# Asparagine synthase-related protein and a minibinder, one trial at a time

The target is asparagine synthase-related protein from Campylobacter concisus, possibly just one domain of it.

Target sequence: MTKLEILKNDIKKLGNLAVAFSGGVDSSLLLKVAADVLGENTLALTVKSPYMSLREIDEAVEFAKFYGIRHEIFEVGIADEIKL

Starting binder, a minibinder of 94 residues: SDDEVDELLALALLRMLLIEERVPDWPVAEAFRQVDTDNILFFSLRYDGDTVRIEIRTLSRDGRSAVIVAVDVRRDGDPEAEARRAAREFRAAQ

The predicted pose of the binder on its target:
């Protein structure tokens, strides 16, 4: 059994999950694998920091939208104000 | 496709070696207030000298954490070669 097969089997056993998703290649891999196994039970969770560019946010939103994956953005800021 | 997954995996491992990006330095437990899922899946890096252990982990809503799979890579050599070797290991039959 490959490590990729082990990952898919464990994802399937979990039944639902959120994937920490920054829009980078590494988190896009995890998200795509999870969505292929769980379909609508996969959620993309983007942790937005003040250091992420608007382009990075837009690319993450477009990726999740293209694959039909539910997407939540969790803001982590230096201040309590909402930053979008 | 398997070829697309393999390419993405190699690029992901290369990026992690070059940029040292880490996800879990933010309050993961508070993220559970925004999601309806029971688990969060993420990458985690553990360093031991020139060896980097790249772990794919879960964190459950009840606070349990588990490593699903891991690969070791060297950061004292050619990062692209190490990333491609680790990606092949990830796909190899055990």
């Amino acid at each position: 059994m490959t490590k990729l097969e082990i990952l898919k089997n464990d994802i399937k056993k979990l039944g639902n999950l959120a994937v920490a998703f920054s829009g980078g290649v590494d988190s896009s891999l995890l998200l795509k694998v999870a969505a292929d196994v769980l379909g609508e039970n996969t959620l993309a969770l983007t942790v937005k920091s003040p250091y992420m560019s608007l382009r990075e946010i837009d690319e993450a939103v477009e990726f999740a939208k293209f694959y039909g994956i539910r997407h939540e953005i969790f803001e982590v800021g230096i201040a309590d104000e909402i930053k979008l | 496709s398997d070829d697309e997954v393999d390419e993405l995996l190699a690029l992901a491992l290369l990026r992690m070696l070059l940029i040292e990006e880490r996800v879990p330095d933010w309050p993961v437990a508070e993220a559970f207030r925004q999601v309806d899922t029971d688990n969060i899946l993420f990458f985690s890096l553990r360093y031991d000298g020139d060896t980097v252990r790249i772990e794919i982990r879960t964190l459950s809503r009840d606070g349990r954490s588990a490593v699903i799979v891991a690969v070791d890579v060297r950061r004292d050599g050619d990062p692209e070669a190490e990333a491609r070797r680790a990606a092949r290991e990830f796909r190899a039959a055990q």

Every structure and every outcome here is computed, read from modelled complexes and how favorable their interfaces look; nothing has been measured in a laboratory.

## 1. Trial 1: binder positions 16, 42 and 93

Q: Which direction does affinity for the target move with methionine 16 to leucine, phenylalanine 42 to glutamate and alanine 93 to leucine? In the binder's first helix, Met16 packs against the target's Asp26. Phe42, on the first strand, only grazes the target's Ala20 and Leu30, and Ala93, in the tail, lightly meets its Met1 and Thr2.

A: Upward, in the prediction, and all three swaps enter the working design. The new residues touch the same target residues as the old ones, about as firmly. One plausible reason is that glutamate, being charged, suits a mostly exposed spot better than phenylalanine does, but the three swaps are not separated.

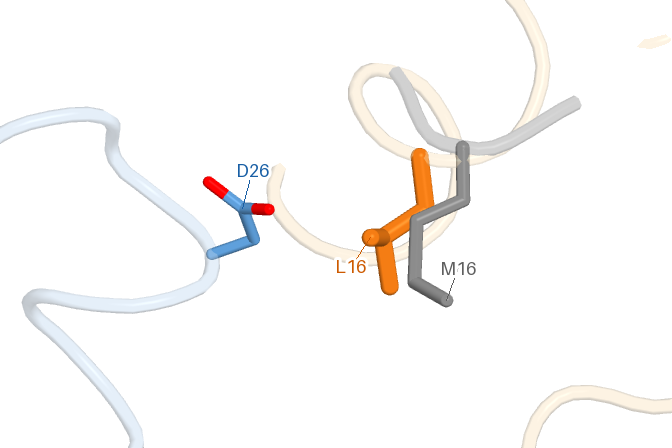
Close-up of methionine 16 to leucine beside the target's Asp26, with the old side chain in gray, the new one in orange and the target's residues in blue. The close-ups each come from a single predicted structure, whose polar contacts are dashed; the text follows the consensus of the predictions, so the two can differ.

## 2. Trial 2: binder positions 38, 56 and 68

Q: Rate aspartate 38 to proline, isoleucine 56 to histidine and isoleucine 68 to leucine as positive, negative or null for affinity. Asp38, in a loop, holds the target's Asn16 with hydrogen bonds from both its backbone and its side chain. On the neighboring strands, Ile56 packs on the target's Leu7 and Leu30, and Ile68 on its Leu7 and Asp10.

A: Negative, most likely, and by a wide margin; the working design is unchanged. The model no longer settles on a trustworthy way of docking, so no new contacts can be read. Proline lacks the polar side chain that Asp38 offers Asn16, which may contribute, though any of the three could be responsible.

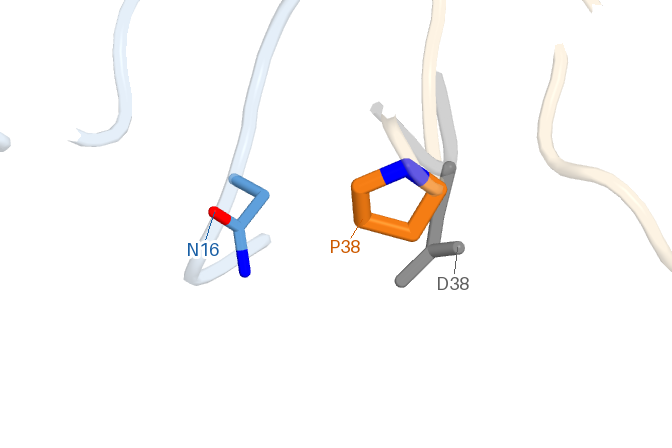
Close-up of aspartate 38 to proline, with the target's Asn16.

## 3. Trial 3: binder positions 11 and 26

Q: Can you tell me whether leucine 11 to arginine plus tryptophan 26 to phenylalanine improves or worsens binding to the target? Leu11, in the first helix, just brushes the target's Val25. Trp26, in a loop, packs on the target's Leu45, Val47 and Phe74.

A: Improves it, as modelled, and both swaps join the working design. Phe26 now packs on the target's Ala20, Leu45 and Val47, while Arg11 still only brushes Val25. The gain comes even though Asp36 of the binder loses its salt bridge with the target's Arg70. Phenylalanine is smaller than tryptophan yet still aromatic, and may fit this greasy patch more easily.

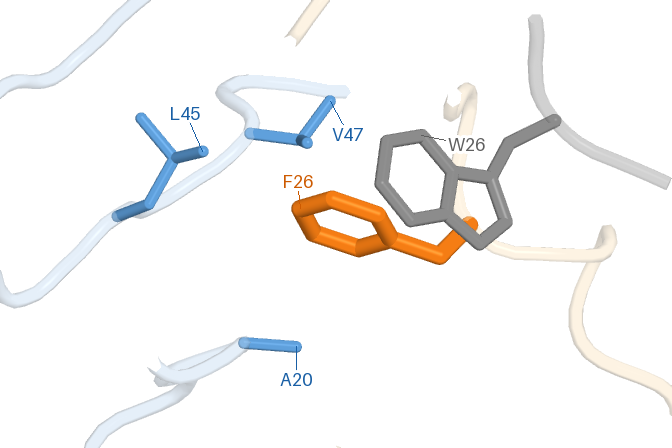
Close-up of tryptophan 26 to phenylalanine, the old binder laid onto the new pose, with the target's Ala20, Leu45 and Val47.

## 4. Trial 4: binder positions 16, 19 and 37

Q: Would leucine 16 to methionine, isoleucine 19 to leucine and threonine 37 to valine together be considered an affinity-maturing change? Leu16 packs on the target's Asp26, Ile19 has no lasting contact, and Thr37, in a loop, packs on the target's Leu17, Ala18 and Leu43.

A: No, the prediction is that they erode affinity, and the working design stays as it was. Met16 still packs on Asp26 and Leu19 still touches nothing, but Val37 reaches only Leu17 and Ala18. Losing threonine's polar group may matter, though the contacts cannot assign the blame.

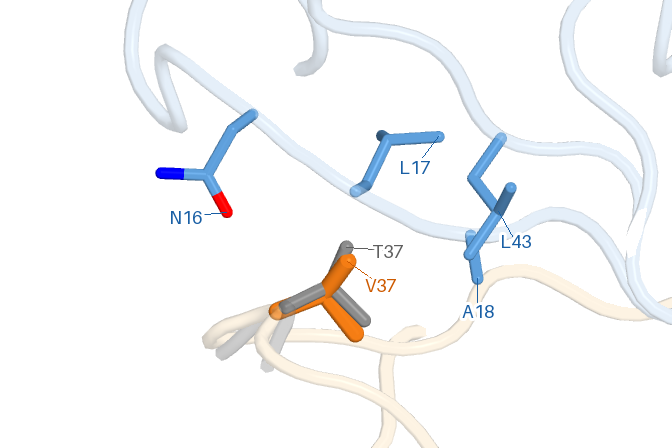
Close-up of threonine 37 to valine, with the target's Asn16, Leu17, Ala18 and Leu43.

## 5. Trial 5: binder positions 16, 43 and 91

Q: I would be grateful to learn whether the variant with leucine 16 to glutamate, phenylalanine 43 to tryptophan and arginine 91 to glutamate is expected to keep, gain or lose binding to the target. Leu16 packs on the target's Asp26, Phe43 on its Asp26 and Leu30, and Arg91, in the last helix, on its Leu4.

A: Likely to lose binding, so none of the swaps is kept. Trp43 gains a hydrogen bond to the target's Asp26 and a contact with its Leu29, yet the whole still falls short. Glu16 now sits near Asp26, and two negative charges repel, which is a likely part of the cost. Glu91 merely skims the target's Thr2 and Leu4.

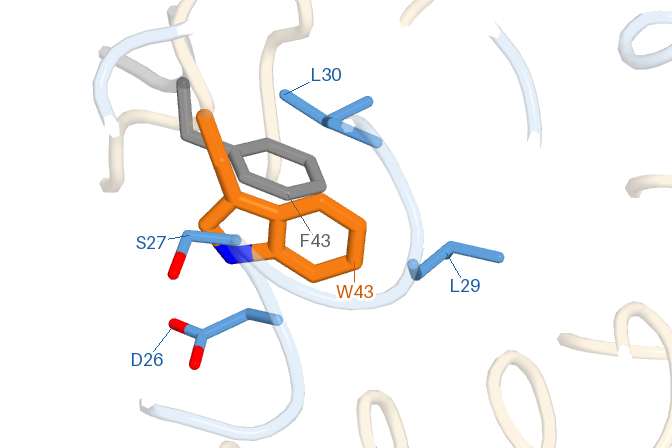
Close-up of phenylalanine 43 to tryptophan, with the target's Asp26, Ser27, Leu29 and Leu30.

## 6. Trial 6: binder positions 15, 24 and 89

Q: Which direction does affinity for the target move with arginine 15 to isoleucine, proline 24 to glycine and glutamate 89 to arginine? Arg15, in the first helix, packs on the target's Val25 and forms a salt bridge with its Asp26. Pro24, in a loop, packs on the target's Tyr51, and Glu89, in the last helix, pairs with its Lys3.

A: Downward, and steeply, by prediction; the working design does not change. No dependable docking emerges, so the new contacts are unknown. Two charge pairs are put at risk here: isoleucine has no charge to offer Asp26, and arginine would face Lys3 with a like charge. That is a reasonable suspicion, not a proven cause.

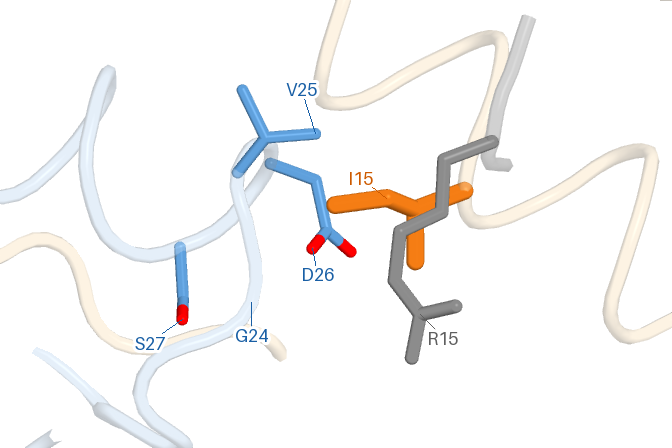
Close-up of arginine 15 to isoleucine, the variant laid onto the earlier design's pose, with the target's Gly24, Val25, Asp26 and Ser27.

## 7. Trial 7: binder positions 26, 41 and 93

Q: Rate phenylalanine 26 to tryptophan, leucine 41 to tyrosine and leucine 93 to alanine as positive, negative or null for affinity. Phe26 packs on the target's Ala20, Leu45 and Val47. Leu41, on the first strand, packs on the target's Leu17, Val19 and Leu30 while its backbone pairs with Ala18 and Ala20. Leu93 lightly meets the target's Met1 and Thr2.

A: Negative, most likely, and heavily so; the working design stands. The modelled binder docks differently: Trp26 lands among the target's Asn16, Leu17, Ala18, Asn41, Thr42 and Leu43, while Tyr41 and Ala93 lose steady contact. Tyrosine is bulkier and more polar than leucine, which may suit the greasy site of Leu41 poorly, but the shift could stem from any of the swaps.

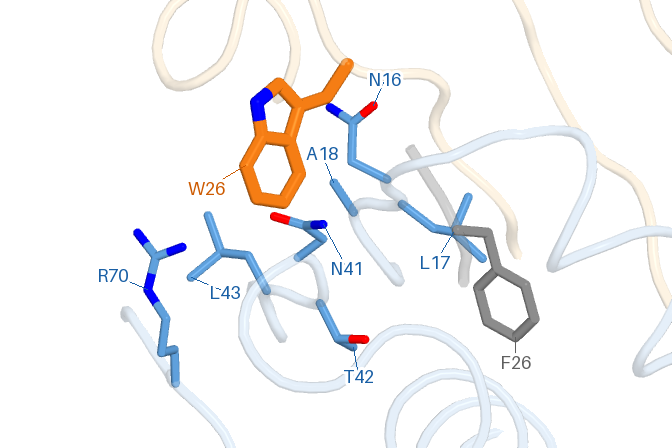
Close-up of phenylalanine 26 to tryptophan, the old binder laid onto the new pose, with the target's Asn16, Leu17, Ala18, Asn41, Thr42, Leu43 and Arg70.

## 8. Trial 8: binder positions 15, 16 and 91

Q: Can you tell me whether arginine 15 to lysine, leucine 16 to methionine and arginine 91 to methionine improve or worsen binding to the target? Arg15 packs on the target's Val25 and Asp26 and has a salt bridge with Asp26. Leu16 packs on Asp26 as well, and Arg91 packs on the target's Leu4.

A: They improve it, the model predicts, and all three enter the working design. Lys15 now forms a salt bridge with the target's Glu56 and packs on its Gly24, Met16 packs on Val25, and Met91 keeps hold of Leu4. Elsewhere, the binder's Glu4 gains a hydrogen bond to the target's Tyr67. Lysine keeps the positive charge at position 15, which probably helps beside the target's acidic residues.

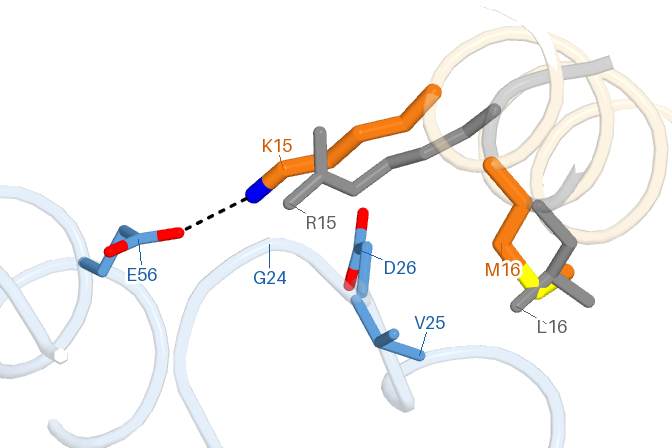
Close-up of arginine 15 to lysine and leucine 16 to methionine, with the target's Gly24, Val25, Asp26 and Glu56.

## 9. Trial 9: binder positions 13, 30 and 93

Q: Would leucine 13 to phenylalanine, glutamate 30 to glutamine and leucine 93 to proline be considered an affinity-maturing change? Leu13 has no steady contact with the target. Glu30, in the second helix, packs on the target's Phe74, and Leu93 packs on its Thr2.

A: No, affinity is expected to erode, and the working design is retained. Phe13 still touches nothing, Gln30 still packs on Phe74, and Pro93 only skims Met1 and Thr2. The binder's Glu4 also loses the target's Tyr67. These contacts do not show which swap does the harm.

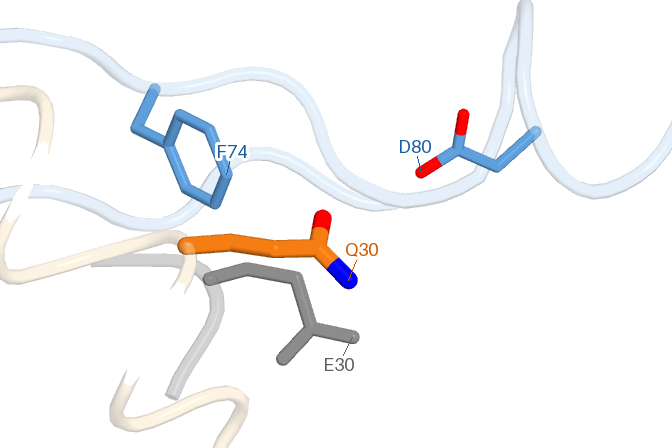
Close-up of glutamate 30 to glutamine, with the target's Phe74 and Asp80.

## 10. Trial 10: binder positions 31 and 34

Q: I would be grateful to learn whether the variant with alanine 31 to glycine and glutamine 34 to lysine is expected to keep, gain or lose binding to the target. Both residues sit in the second helix and pack on the target's Phe74; the side chain of Gln34 also hydrogen-bonds to the backbone of Glu75.

A: Likely to lose binding, and a good deal of it, so neither swap is kept. Gly31 scarcely touches Leu45, Val47 and Phe74, and Lys34 still packs on Phe74 but gives up the hydrogen bond to Glu75. Glycine has no side chain to press on Phe74, which may explain part of the loss.

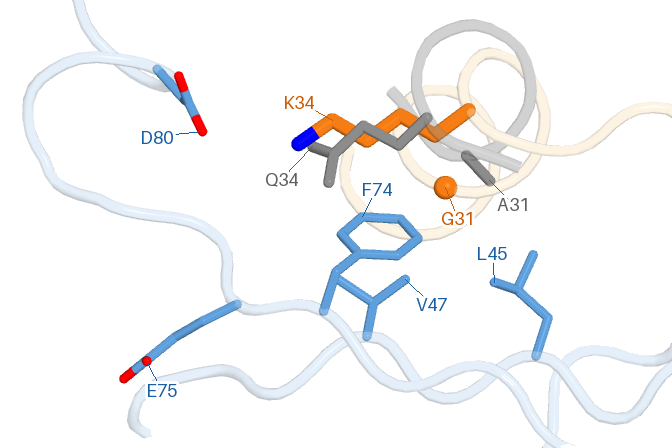
Close-up of glutamine 34 to lysine and alanine 31 to glycine, with the target's Leu45, Val47, Phe74, Glu75 and Asp80.

## 11. Trial 11: binder positions 15, 24 and 69

Q: Which direction does affinity for the target move with lysine 15 to valine, proline 24 to isoleucine and valine 69 to leucine? Lys15 packs on the target's Gly24 and has a salt bridge with Glu56, Pro24 packs on Tyr51, and Val69, on the third strand, packs on Lys3 and Ile6.

A: Downward, by a large predicted step, and the working design holds. Val15 reaches nothing, Ile24 leaves Tyr51 and just grazes Ser49 and Glu81, and Leu69 trades Ile6 for Leu7 while keeping Lys3. Valine carries no charge, so the salt bridge with Glu56 is gone, a likely contributor.

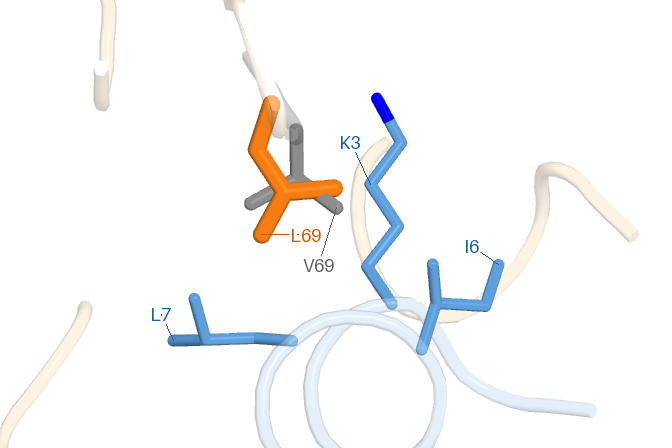
Close-up of valine 69 to leucine, with the target's Lys3, Ile6 and Leu7.

## 12. Trial 12: binder positions 23, 30 and 93

Q: Rate valine 23 to proline, glutamate 30 to glutamine and leucine 93 to proline as positive, negative or null for affinity. Val23, in a loop, brushes the target's Gly23 and Gly24; Glu30 packs on Phe74 and Leu93 on Thr2.

A: Negative, most likely; nothing is carried forward. Pro23 loses its faint contact, Gln30 keeps Phe74, and Pro93 barely reaches Met1 and Thr2. The binder's Leu8 also lets go of the target's Ser28, Lys32 and Phe63. Why that happens is not evident from the contacts.

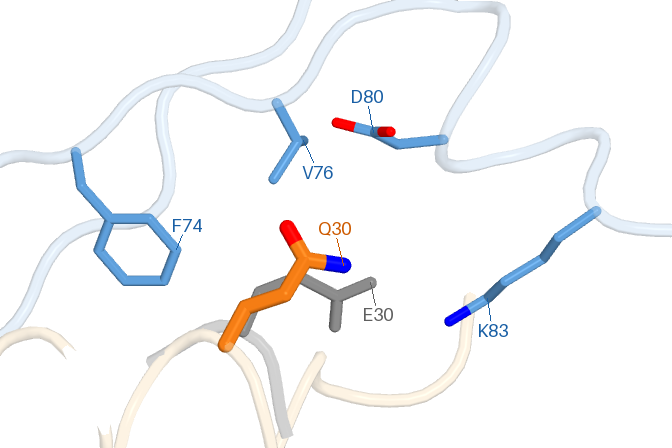
Close-up of glutamate 30 to glutamine, with the target's Phe74, Val76, Asp80 and Lys83.

## 13. Trial 13: binder positions 19, 42 and 93

Q: Can you tell me whether isoleucine 19 to leucine, glutamate 42 to leucine and leucine 93 to proline improve or worsen binding to the target? Ile19 now packs on the target's Gly24, Glu42 grazes Ala20 and Leu30, and Leu93 packs on Thr2.

A: They worsen it, according to the prediction, and the working design remains. Leu19 loses Gly24, Leu42 grazes the same two residues as before, and Pro93 only brushes Met1 and Thr2. Proline is smaller than leucine and may cover less of the target's first residues, but the swaps are not separated.

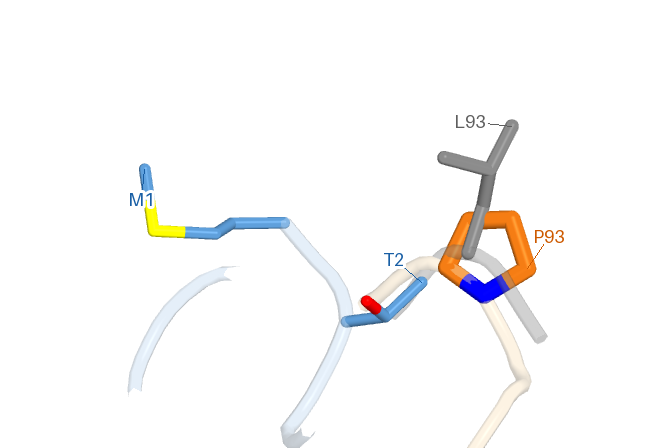
Close-up of leucine 93 to proline, with the target's Met1 and Thr2.

## 14. Trial 14: binder positions 4, 39 and 41

Q: Would glutamate 4 to aspartate, asparagine 39 to leucine and leucine 41 to phenylalanine be considered an affinity-maturing change? Glu4 hydrogen-bonds to the target's Tyr67. Asn39 packs on Leu14 and Leu17, its side chain bonds to the backbone of Asn16, and its backbone pairs with Ala18. Leu41 packs on Ile11, Leu17 and Leu30.

A: No, they are predicted to erode affinity badly, and the working design is untouched. Asp4 loses Tyr67. Leu39 keeps the backbone pairing and Leu14 but loses the rest. Phe41 keeps its contacts and adds Leu7 and Val19, so more contact is no rescue here. Leucine's nonpolar side chain cannot replace the hydrogen bond from Asn39, a probable part of the cost.

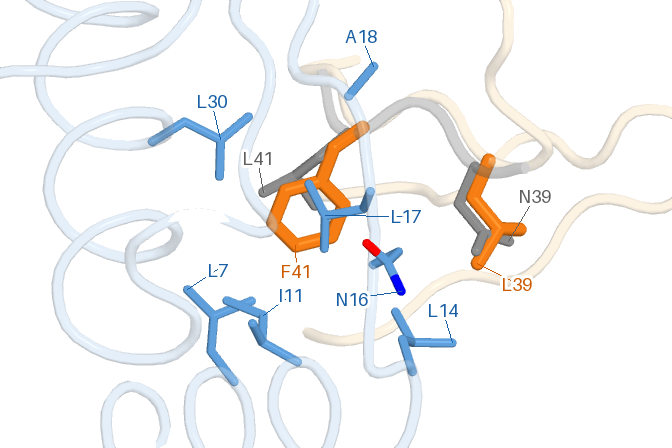
Close-up of leucine 41 to phenylalanine and asparagine 39 to leucine, with the target's Leu7, Ile11, Leu14, Asn16, Leu17, Ala18 and Leu30.

## 15. Trial 15: binder positions 15, 35 and 89

Q: I would be grateful to learn whether the variant with lysine 15 to leucine, valine 35 to threonine and glutamate 89 to lysine is expected to keep, gain or lose binding to the target. Lys15 pairs with the target's Glu56, Val35 packs on Leu45, and Glu89 pairs with Lys3.

A: Likely to lose binding, and severely, so the working design is kept. The model finds no docking it can stand behind, leaving the new contacts unreadable. Leucine drops one charge pair and lysine sets like against like at Lys3, a plausible source of trouble.

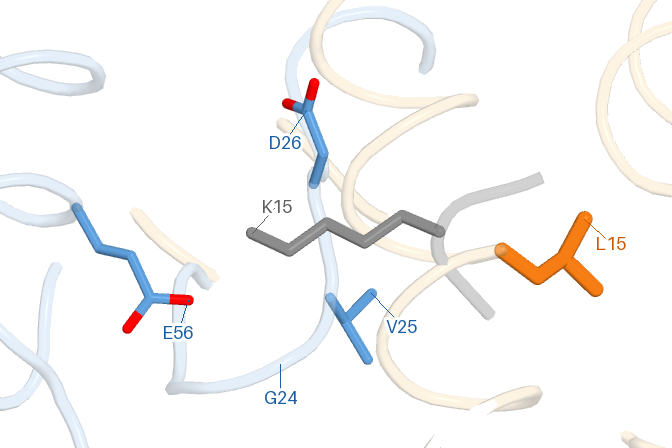
Close-up of lysine 15 to leucine, the variant laid onto the earlier design's pose, with the target's Gly24, Val25, Asp26 and Glu56.

## 16. Trial 16: binder positions 30 and 77

Q: Which direction does affinity for the target move with glutamate 30 to glutamine and glycine 77 to alanine? Glu30 packs on the target's Phe74, while Gly77, in a loop, has no steady contact.

A: Downward, the model expects, and neither swap is adopted. Gln30 still packs on Phe74 and Ala77 still touches nothing, while the binder's Glu4 loses Tyr67 and its Val5 loses Leu29. Glutamine lacks glutamate's negative charge, but the contacts do not reveal why that would matter.

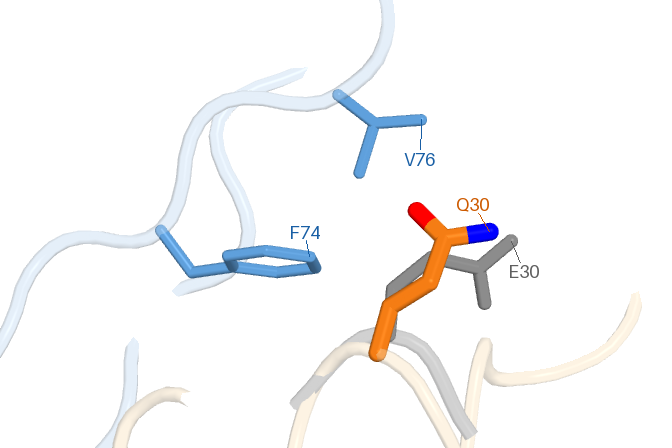
Close-up of glutamate 30 to glutamine, with the target's Phe74 and Val76.

## 17. Trial 17: binder positions 9, 41 and 90

Q: Rate leucine 9 to valine, leucine 41 to histidine and phenylalanine 90 to isoleucine as positive, negative or null for affinity. Leu9 packs on the target's Leu29. Leu41 packs on Ile11, Leu17 and Leu30, with its backbone paired to Ala18 and Ala20. Phe90, in the last helix, packs on Lys3 and Leu4 and pairs with Lys3 through its backbone.

A: Negative, most likely, and strongly; the working design persists. No reliable docking is predicted. Histidine is more polar than leucine and so a doubtful match for the target's greasy Ile11, Leu17 and Leu30, although the other two swaps may share the blame.

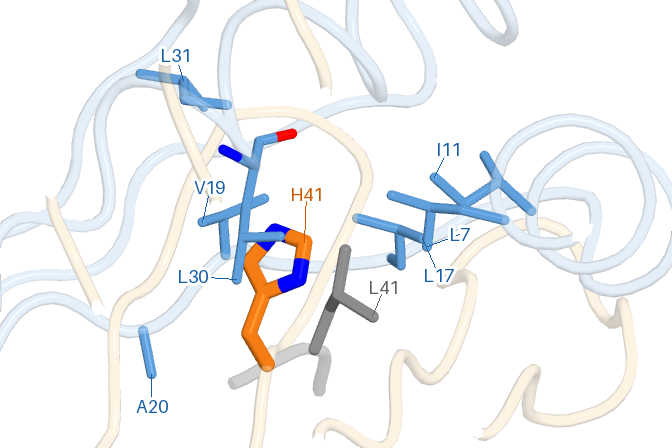
Close-up of leucine 41 to histidine, the variant laid onto the earlier design's pose, with the target's Leu7, Ile11, Leu17, Val19, Ala20, Leu30 and Leu31.

## 18. Trial 18: binder positions 8, 41 and 45

Q: Can you tell me whether leucine 8 to methionine, leucine 41 to tryptophan and leucine 45 to phenylalanine improve or worsen binding to the target? Leu8 packs on the target's Ser28, Leu29, Lys32 and Phe63, Leu41 on Ile11, Leu17 and Leu30, and Leu45 hardly meets Val25.

A: They worsen it greatly, in the prediction, and the working design is not replaced. Again the modelled docking cannot be trusted, so new contacts are unknown. Tryptophan is much larger than leucine and may not fit where Leu41 sits, but this trial does not isolate it.

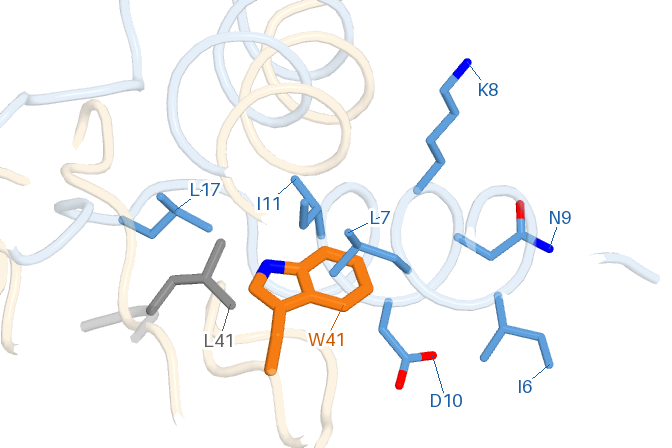
Close-up of leucine 41 to tryptophan, the variant laid onto the earlier design's pose, with the target's Ile6, Leu7, Lys8, Asn9, Asp10, Ile11 and Leu17.

## The design that stands at the end

Q: Which design is the overall best?

A: The one formed in trial 8, predicted to bind far better than the start. It differs from the start by arginine 11, lysine 15, phenylalanine 26, glutamate 42, methionine 91 and leucine 93; position 16 is methionine again.

Final sequence: SDDEVDELLARALLKMLLIEERVPDFPVAEAFRQVDTDNILEFSLRYDGDTVRIEIRTLSRDGRSAVIVAVDVRRDGDPEAEARRAAREFMALQ

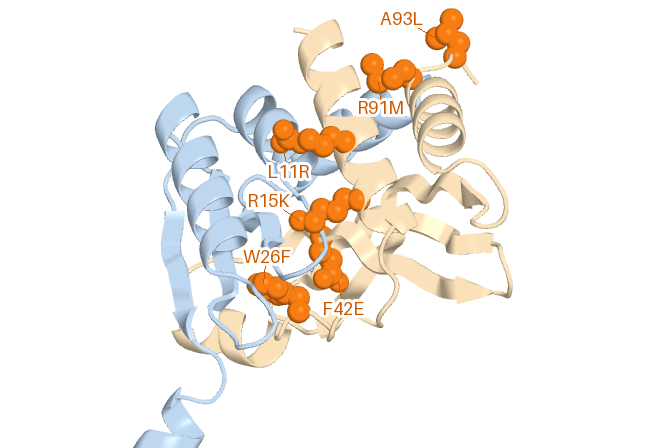
The whole final complex, with the target in pale blue, the binder in pale orange and the side chains that differ from the start as orange spheres.

## What this target wants from a binder

Q: Which positions carry the interface, what does each need, and what is best avoided?

A: The predictions favor a greasy center. Leu41 packs among the target's Ile11, Leu17 and Leu30, and tyrosine, phenylalanine, histidine and tryptophan there all come out far worse, always in company with other swaps. Leucine is the choice to keep. Phe26 serves the patch around Leu45, Val47 and Phe74, where the predictions lean toward phenylalanine over tryptophan, and Ala31 and Gln34 support it.

Around that center, charge and polarity appear to matter. Position 15 does best with a positive side chain near the target's Asp26 and Glu56; isoleucine, valine and leucine all accompany large losses. Glu89 faces Lys3, and both positive replacements coincide with a lost docking. Asp38 and Asn39 hold the target's Asn16 and are best left polar. Glu30 is worth keeping too, since every trial with glutamine there is predicted worse, for reasons the contacts leave open.

At the edges, Pro24 against Tyr51 and Leu93 near Thr2 look better left alone. Position 16 accepts methionine or leucine, with mixed results, but a negative charge beside Asp26 is best avoided. Most swaps were tried together, so these are leanings to test one at a time, not settled rules.